# Fitting a nanobody to a bacterial PIN domain

How do you grip a surface where small hydrophobic patches lie among acidic side chains and exposed backbone? A binder must cover the greasy parts while replacing the hydrogen bonds that polar groups would otherwise make with water. That is the problem posed by this site on a bacterial PIN domain-containing protein.

Target sequence: MITAVDTNVLLDVFGADETFGPRSRSALEQSLGEGALVVSDAVWAETVAAFPDHKAATDAFARLGVGYSAPTHEAATRAGMAWRSYRAAGGPRTRVVADFVIGAHALVQADRLLTRDRGFYRRYFTDLTVLDPTA

Starting nanobody: DVQLVESGGGLVQPGGSLRLSCAASGFISGIKSMGWFRQAPGKEREFIGSIILSGGRTFYAVSEKGRFTISRDNSKNTLYLQMNSLRPEDTAVYYCAAVRRSSDGTLTLYWGQGTLVTVSS

All structures and binding effects here are computed predictions, not experimental results. Numbering runs sequentially along each chain rather than following an antibody scheme. Substitutions are always in the nanobody, whose binding loops are CDR1, CDR2 and CDR3.

## 1. Gly105Ala and Leu109Lys

In CDR3, the Gly105 backbone hydrogen-bonds to target Thr129, while Leu109 only grazes target Glu34. The predicted effect of substituting both is positive, and this becomes the best design so far.

Ala105 keeps the bond and adds packing against target Asp127 and Thr129, while Lys109 rests on target Met1. Either gain in packing could explain the improvement.

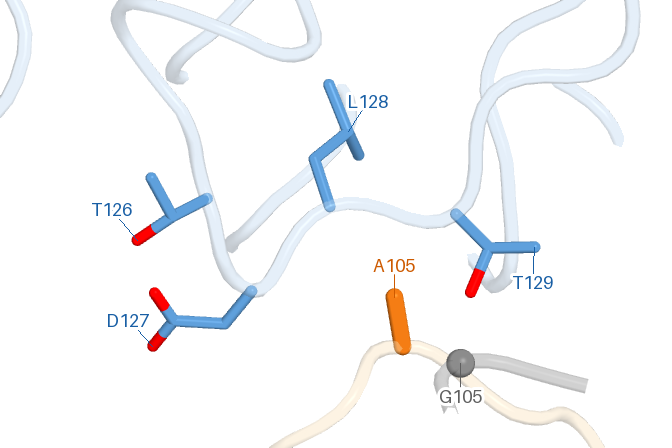
Gly105Ala beside target Asp127 and Thr129, with the old residue gray, the new one orange and target residues blue. Each close-up shows one of several predicted models, with close polar atoms joined by dashes; the text counts only contacts that most of the models share.

## 2. Arg57Trp and Arg101Gln

Both arginines hydrogen-bond to target backbone: Arg57 in CDR2 at Tyr68, and Arg101 in CDR3 at Leu107, Ala110, Asp111 and Asp127. Replacing them is predicted to be neutral, so neither substitution is kept.

Trp57 lies against target Thr72 and Gln109, and Gln101 bonds to target Thr129 and the Asp127 backbone. The new packing may offset the smaller polar network.

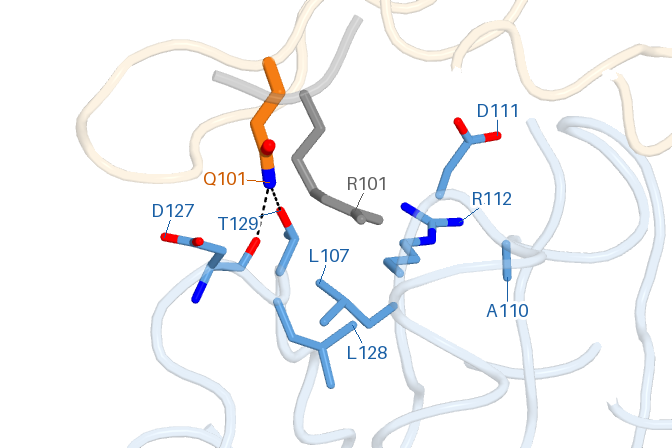
Arg101Gln among target Asp111, Asp127 and Thr129.

## 3. Phe59Met, Val99Ile and Ala105Leu

Phe59 in CDR2 covers target Ala36, Val38 and Ser69. In CDR3, Val99 touches target Met1 and Asp111, and Ala105 meets target Asp127 and Thr129. The combination is predicted to be deleterious.

Ile99 keeps the same partners, but Met59 shifts to target Ile2 and Val38, and Leu105 stops packing on target Thr129. All remain hydrophobic, which suggests a problem of shape.

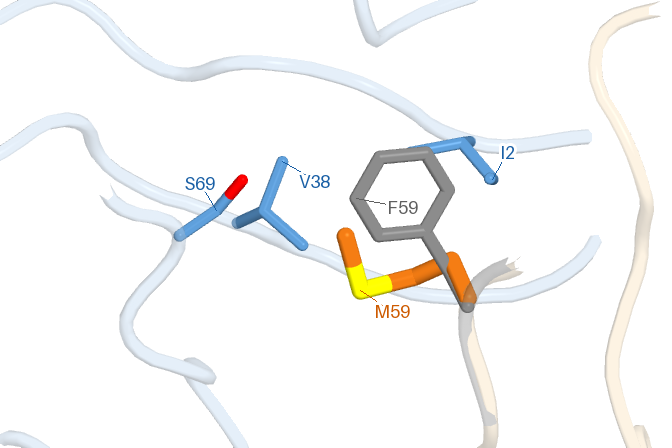
Phe59Met near target Ile2, Val38 and Ser69, with the old binder overlaid on the new pose.

## 4. Ser33Arg, Ile52Gln and Arg57Ser

Ser33 in CDR1 touches target Ile2 and bonds to Asp111. In CDR2, Ile52 covers target Ile2, Gln109 and Ala110, and Arg57 bonds to target Tyr68. The predicted effect is strongly negative.

Arg33 forms a salt bridge with target Asp111, but Gln52 trades its packing for a bond to the target Val108 backbone, and Ser57 finds no lasting partner. Lost hydrophobic cover may outweigh the new polar contacts.

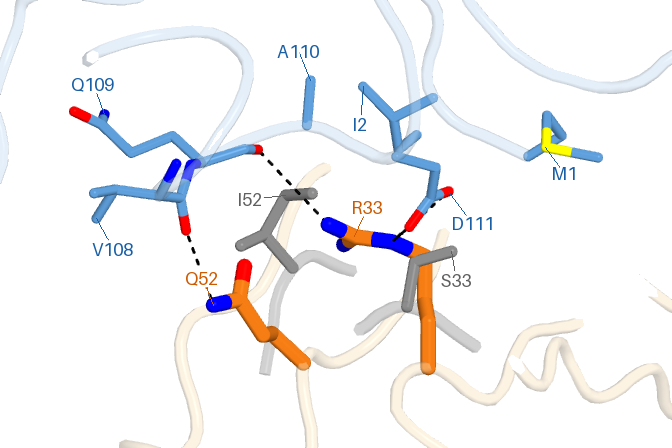
Ser33Arg and Ile52Gln near target Ile2, Val108 and Asp111.

## 5. Ile52Leu and Phe59Val

Ile52 sits on target Ile2, Gln109 and Ala110, and Phe59 on target Ala36, Val38 and Ser69. This design is predicted to be neutral and is set aside.

Leu52 preserves isoleucine's contacts, while Val59 touches target Ile2. The patch apparently accepts some hydrophobic alternatives.

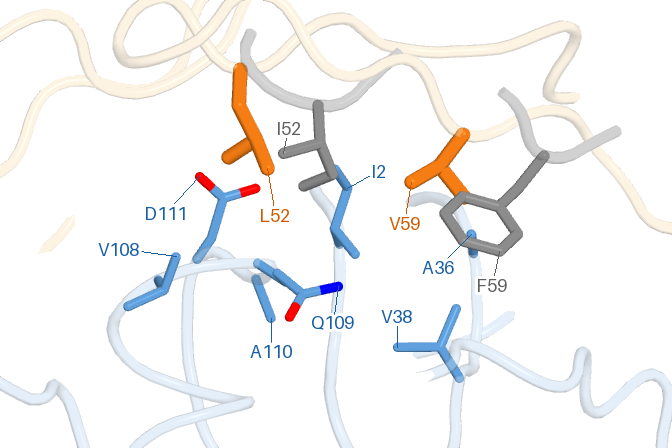
Ile52Leu and Phe59Val with target Ile2, Val38 and Ala110.

## 6. Val99Phe, Arg101Leu and Leu107Asn

Val99 contacts target Met1 and Asp111, and Arg101 holds its backbone network. The nanobody's own Leu107, also in CDR3, nestles against target Met1, Asp111, Arg112 and Thr129. Changing all three is predicted to be strongly deleterious.

The nanobody adopts a different pose, with Leu101 on target Ala36 and Val38, and Asn107 bonded to target Ser69. The altered loop probably no longer suits its original site.

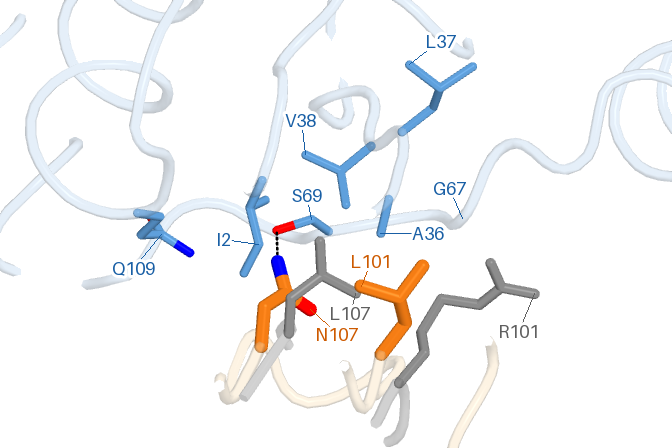
Arg101Leu and Leu107Asn near target Ala36, Val38 and Ser69, with the old binder overlaid on the new pose.

## 7. Lys32Arg, Arg101Lys and Ala105Gly

Lys32 in CDR1 bonds to the backbone of target Leu107, as does Arg101, while Ala105 touches target Asp127 and Thr129. Here the predicted effect is strongly negative.

Arg32 gains a salt bridge to target Asp111, but Lys101 retains only the bond to target Asp127, and Gly105 hardly reaches the target. Preserving charge seems insufficient, perhaps because lysine lacks arginine's broad hydrogen-bonding head.

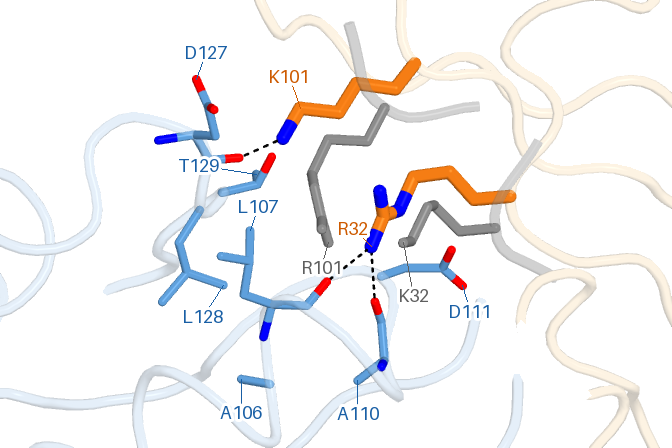
Arg101Lys and Lys32Arg around target Leu107, Asp111 and Asp127.

## 8. Val99Glu and Arg101His

Val99 lies against target Met1 and Asp111, beside the backbone that Arg101 engages. The pair of substitutions is predicted to be strongly deleterious.

No reliable pose emerges, so contacts cannot explain the result. Repulsion between Glu99 and target Asp111 is one possibility.

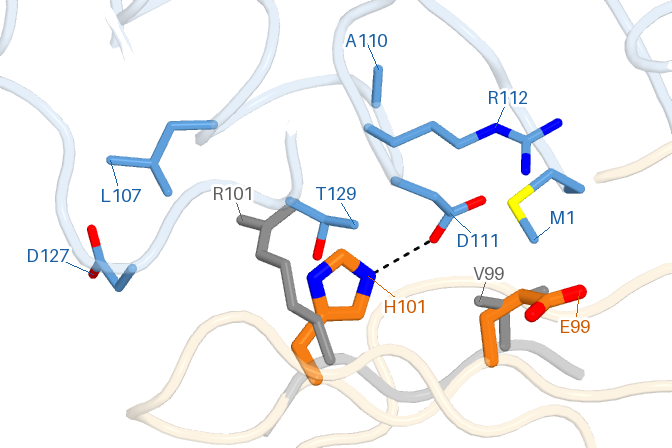
Arg101His and Val99Glu with target Met1, Asp111 and Asp127.

## 9. Lys32Arg, Arg101Lys and Lys109Pro

Lys32 and Arg101 bond to target backbone around Leu107, and Lys109 touches target Met1. A large negative effect is predicted.

The nanobody's placement is too uncertain to assign contacts. Proline could distort CDR3, but the other two substitutions also appear in design 7, which fares badly without it.

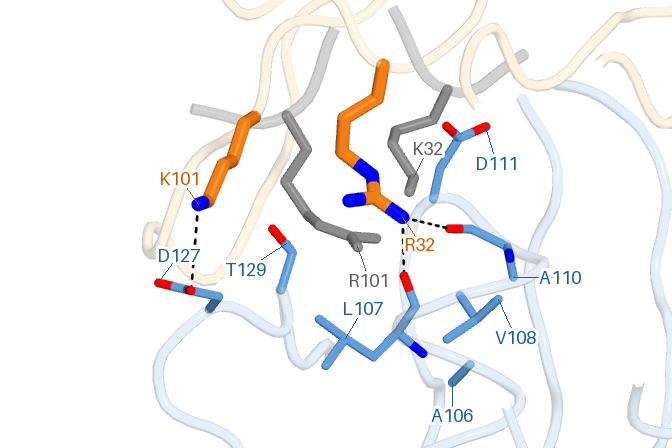
Arg101Lys and Lys32Arg with target Leu107, Ala110 and Asp111.

## 10. Val99Arg and Arg101Gln

Val99 and Arg101 both meet target Asp111, through packing and a backbone bond respectively. This design is predicted to be strongly deleterious.

It has no dependable pose. Since Gln101 is tolerated in design 2, suspicion falls on the long, charged arginine in valine's small space.

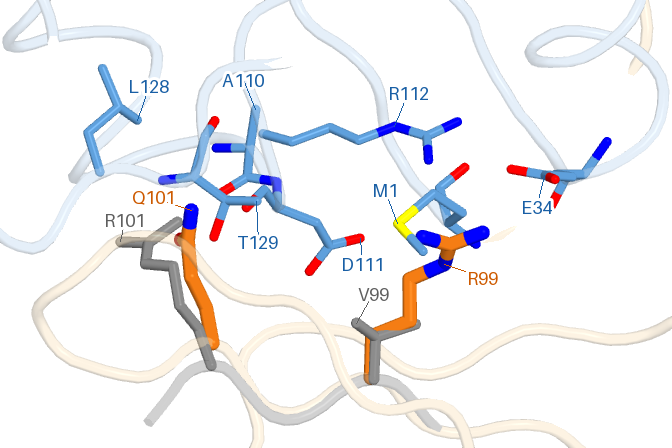
Arg101Gln and Val99Arg overlaid on the earlier pose, near target Met1 and Asp111.

## 11. Ser50Thr, Ile52Val and Leu107Arg

Ser50 and Ile52 in CDR2 both touch target Ile2, while nanobody Leu107 contacts target residues including Met1 and Arg112. The predicted effect is sharply negative.

The binding geometry is unresolved. Arg107 might be repelled by target Arg112, though the CDR2 substitutions could also contribute.

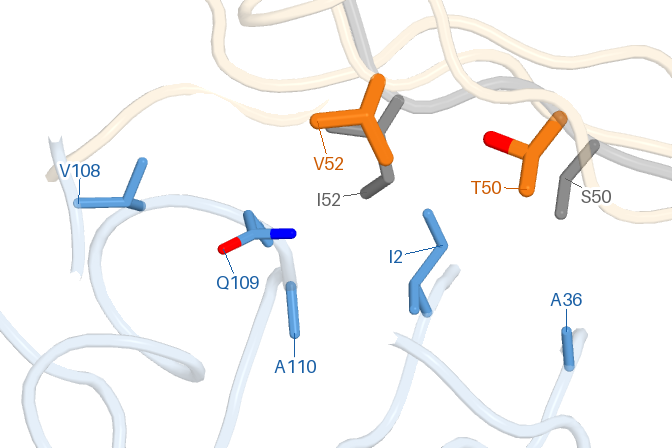
Ile52Val and Ser50Thr with target Ile2, Gln109 and Ala110.

## 12. Ile52Trp, Ser54Lys and Leu107Trp

Ile52 and nanobody Leu107 cover the patches around target Ile2 and Met1, while Ser54 in CDR2 skims target Glu74 and Val108. Together, the substitutions are predicted to be deleterious.

The nanobody relocates: Trp52 lies around target Phe14 and Phe51, Trp107 around target Ala49, and Lys54 forms a salt bridge with target Asp17. The tryptophans may be too bulky for the original interface.

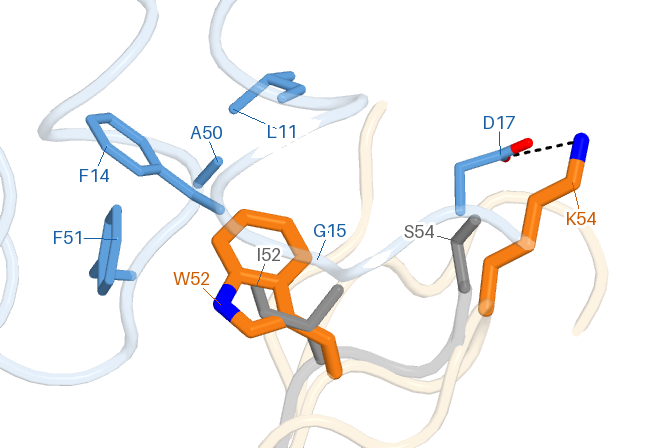
Ile52Trp and Ser54Lys near target Phe14, Asp17 and Phe51, with the old binder overlaid on the new pose.

## 13. Arg101Thr, Ser103Leu and Leu107Tyr

Within CDR3, Arg101 bonds to target backbone, Ser103 brushes target Thr126 and Asp127, and Leu107 covers the target Met1 patch. The predicted effect is strongly negative.

Without a trustworthy pose, the cause stays open. Threonine's short reach and tyrosine's bulk are both candidates.

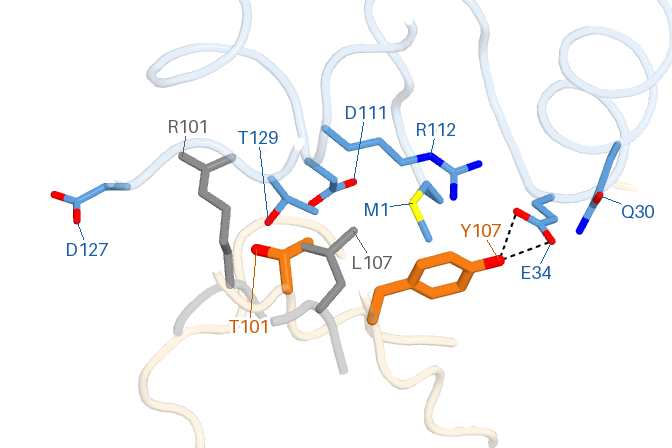
Arg101Thr and Leu107Tyr with target Met1, Asp111 and Arg112.

## 14. Lys32Arg, Ser33Lys and Arg57Gln

Lys32, Ser33 and Arg57 hydrogen-bond to target Leu107, Asp111 and Tyr68, respectively. Replacing them is predicted to be highly deleterious.

The complex cannot be modelled with confidence. As in design 4, a long side chain replaces Ser33, hinting that space there is limited.

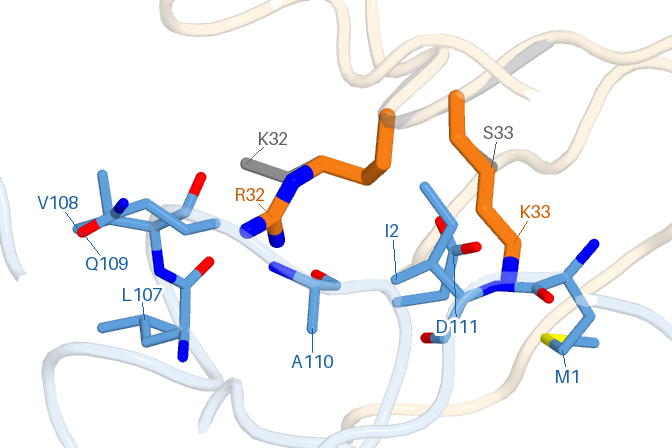
Lys32Arg and Ser33Lys overlaid on the earlier pose, near target Ile2, Leu107 and Asp111.

## 15. Ser54Arg, Gly55Thr and Arg57Glu

In CDR2, Ser54 scarcely reaches target Glu74 and Val108, Gly55 has no stable partner, and Arg57 bonds to the target Tyr68 backbone. The predicted effect is positive, and all three substitutions enter the best design so far.

Arg54 forms a salt bridge with target Glu74, although target Arg78 is close by. Glu57 hydrogen-bonds to target Ser69 and Gln109, Thr55 makes only glancing contact, and Phe59 adds packing on target Ile2. Better polar pairing plausibly helps, but no substitution is tested alone.

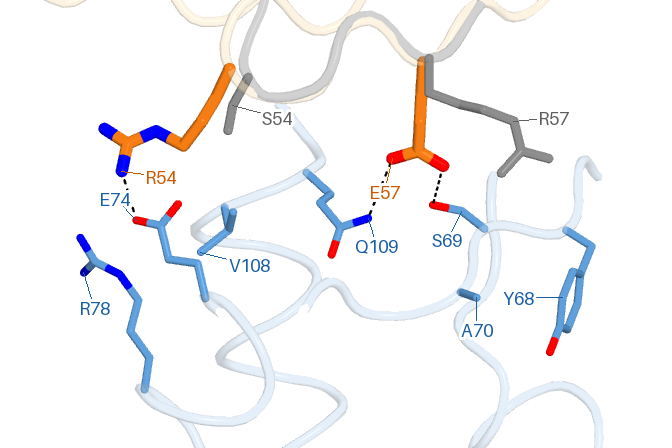
Arg57Glu and Ser54Arg with target Ser69, Glu74, Arg78 and Gln109.

## 16. Arg54Tyr and Arg101His

Arg54 pairs with target Glu74, and Arg101 retains its backbone network. This design is predicted to be neutral and is not carried forward.

Tyr54 bonds to target Glu74 and leans on Val108, while His101 bonds to and packs against target Asp111. These contacts may compensate for those of the arginines.

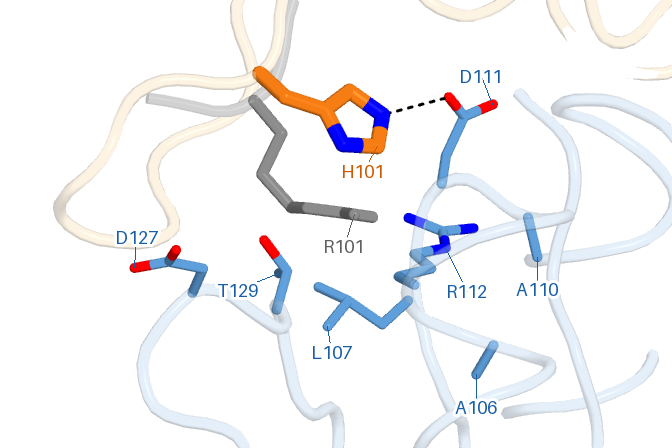
Arg101His beside target Ala110, Asp111 and Asp127.

## 17. Thr55Tyr, Arg101Leu and Ala105Arg

Thr55 grazes target Thr72, Val108 and Gln109, Arg101 engages target backbone, and Ala105 contacts target Asp127 and Thr129. The combination is predicted to be strongly deleterious.

Tyr55 gains bonds to target Thr72 and Glu74, and Arg105 a salt bridge to target Asp127, but Leu101 is nearly out of contact. Losing hydrogen bonding at position 101 may cost more than the additions repay.

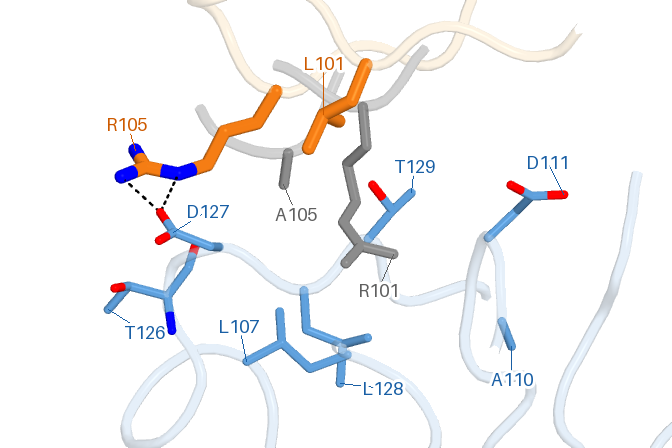
Arg101Leu and Ala105Arg near target Thr126, Asp127 and Thr129.

## What this target wants

Design 15 is the best overall, combining Ser54Arg, Gly55Thr, Arg57Glu, Gly105Ala and Leu109Lys. Its predicted improvement over the start is large, and its interface is modelled with confidence.

Final sequence: DVQLVESGGGLVQPGGSLRLSCAASGFISGIKSMGWFRQAPGKEREFIGSIILRTGETFYAVSEKGRFTISRDNSKNTLYLQMNSLRPEDTAVYYCAAVRRSSDATLTKYWGQGTLVTVSS

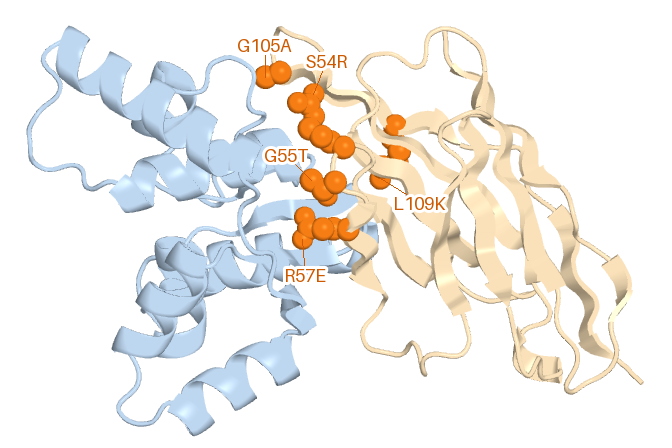
The final complex, with the target pale blue, the nanobody pale orange and side chains that differ from the start as orange spheres.

The predictions favor moderately sized hydrophobic residues over the target's N-terminus: nanobody Ile52 or leucine on target Ile2, and nanobody Val99 and Leu107 on target Met1. Phe59 and framework Phe37 and Phe47 extend that cover.

Around this core, they favor matched polar groups: Ser33 for target Asp111, arginine or tyrosine at 54 for target Glu74, and Glu57 for target Ser69 and Gln109. Nanobody position 101 appears to need a hydrogen-bonding side chain, with arginine retained and glutamine or histidine tolerated in some combinations. A compact alanine suits position 105.

Designs fare poorly in the predictions with charge or extra bulk at nanobody positions 99 and 107, long basic residues at 33, arginine at 32, or leucine or lysine at 101. Because every design changes several residues, these preferences remain inferences.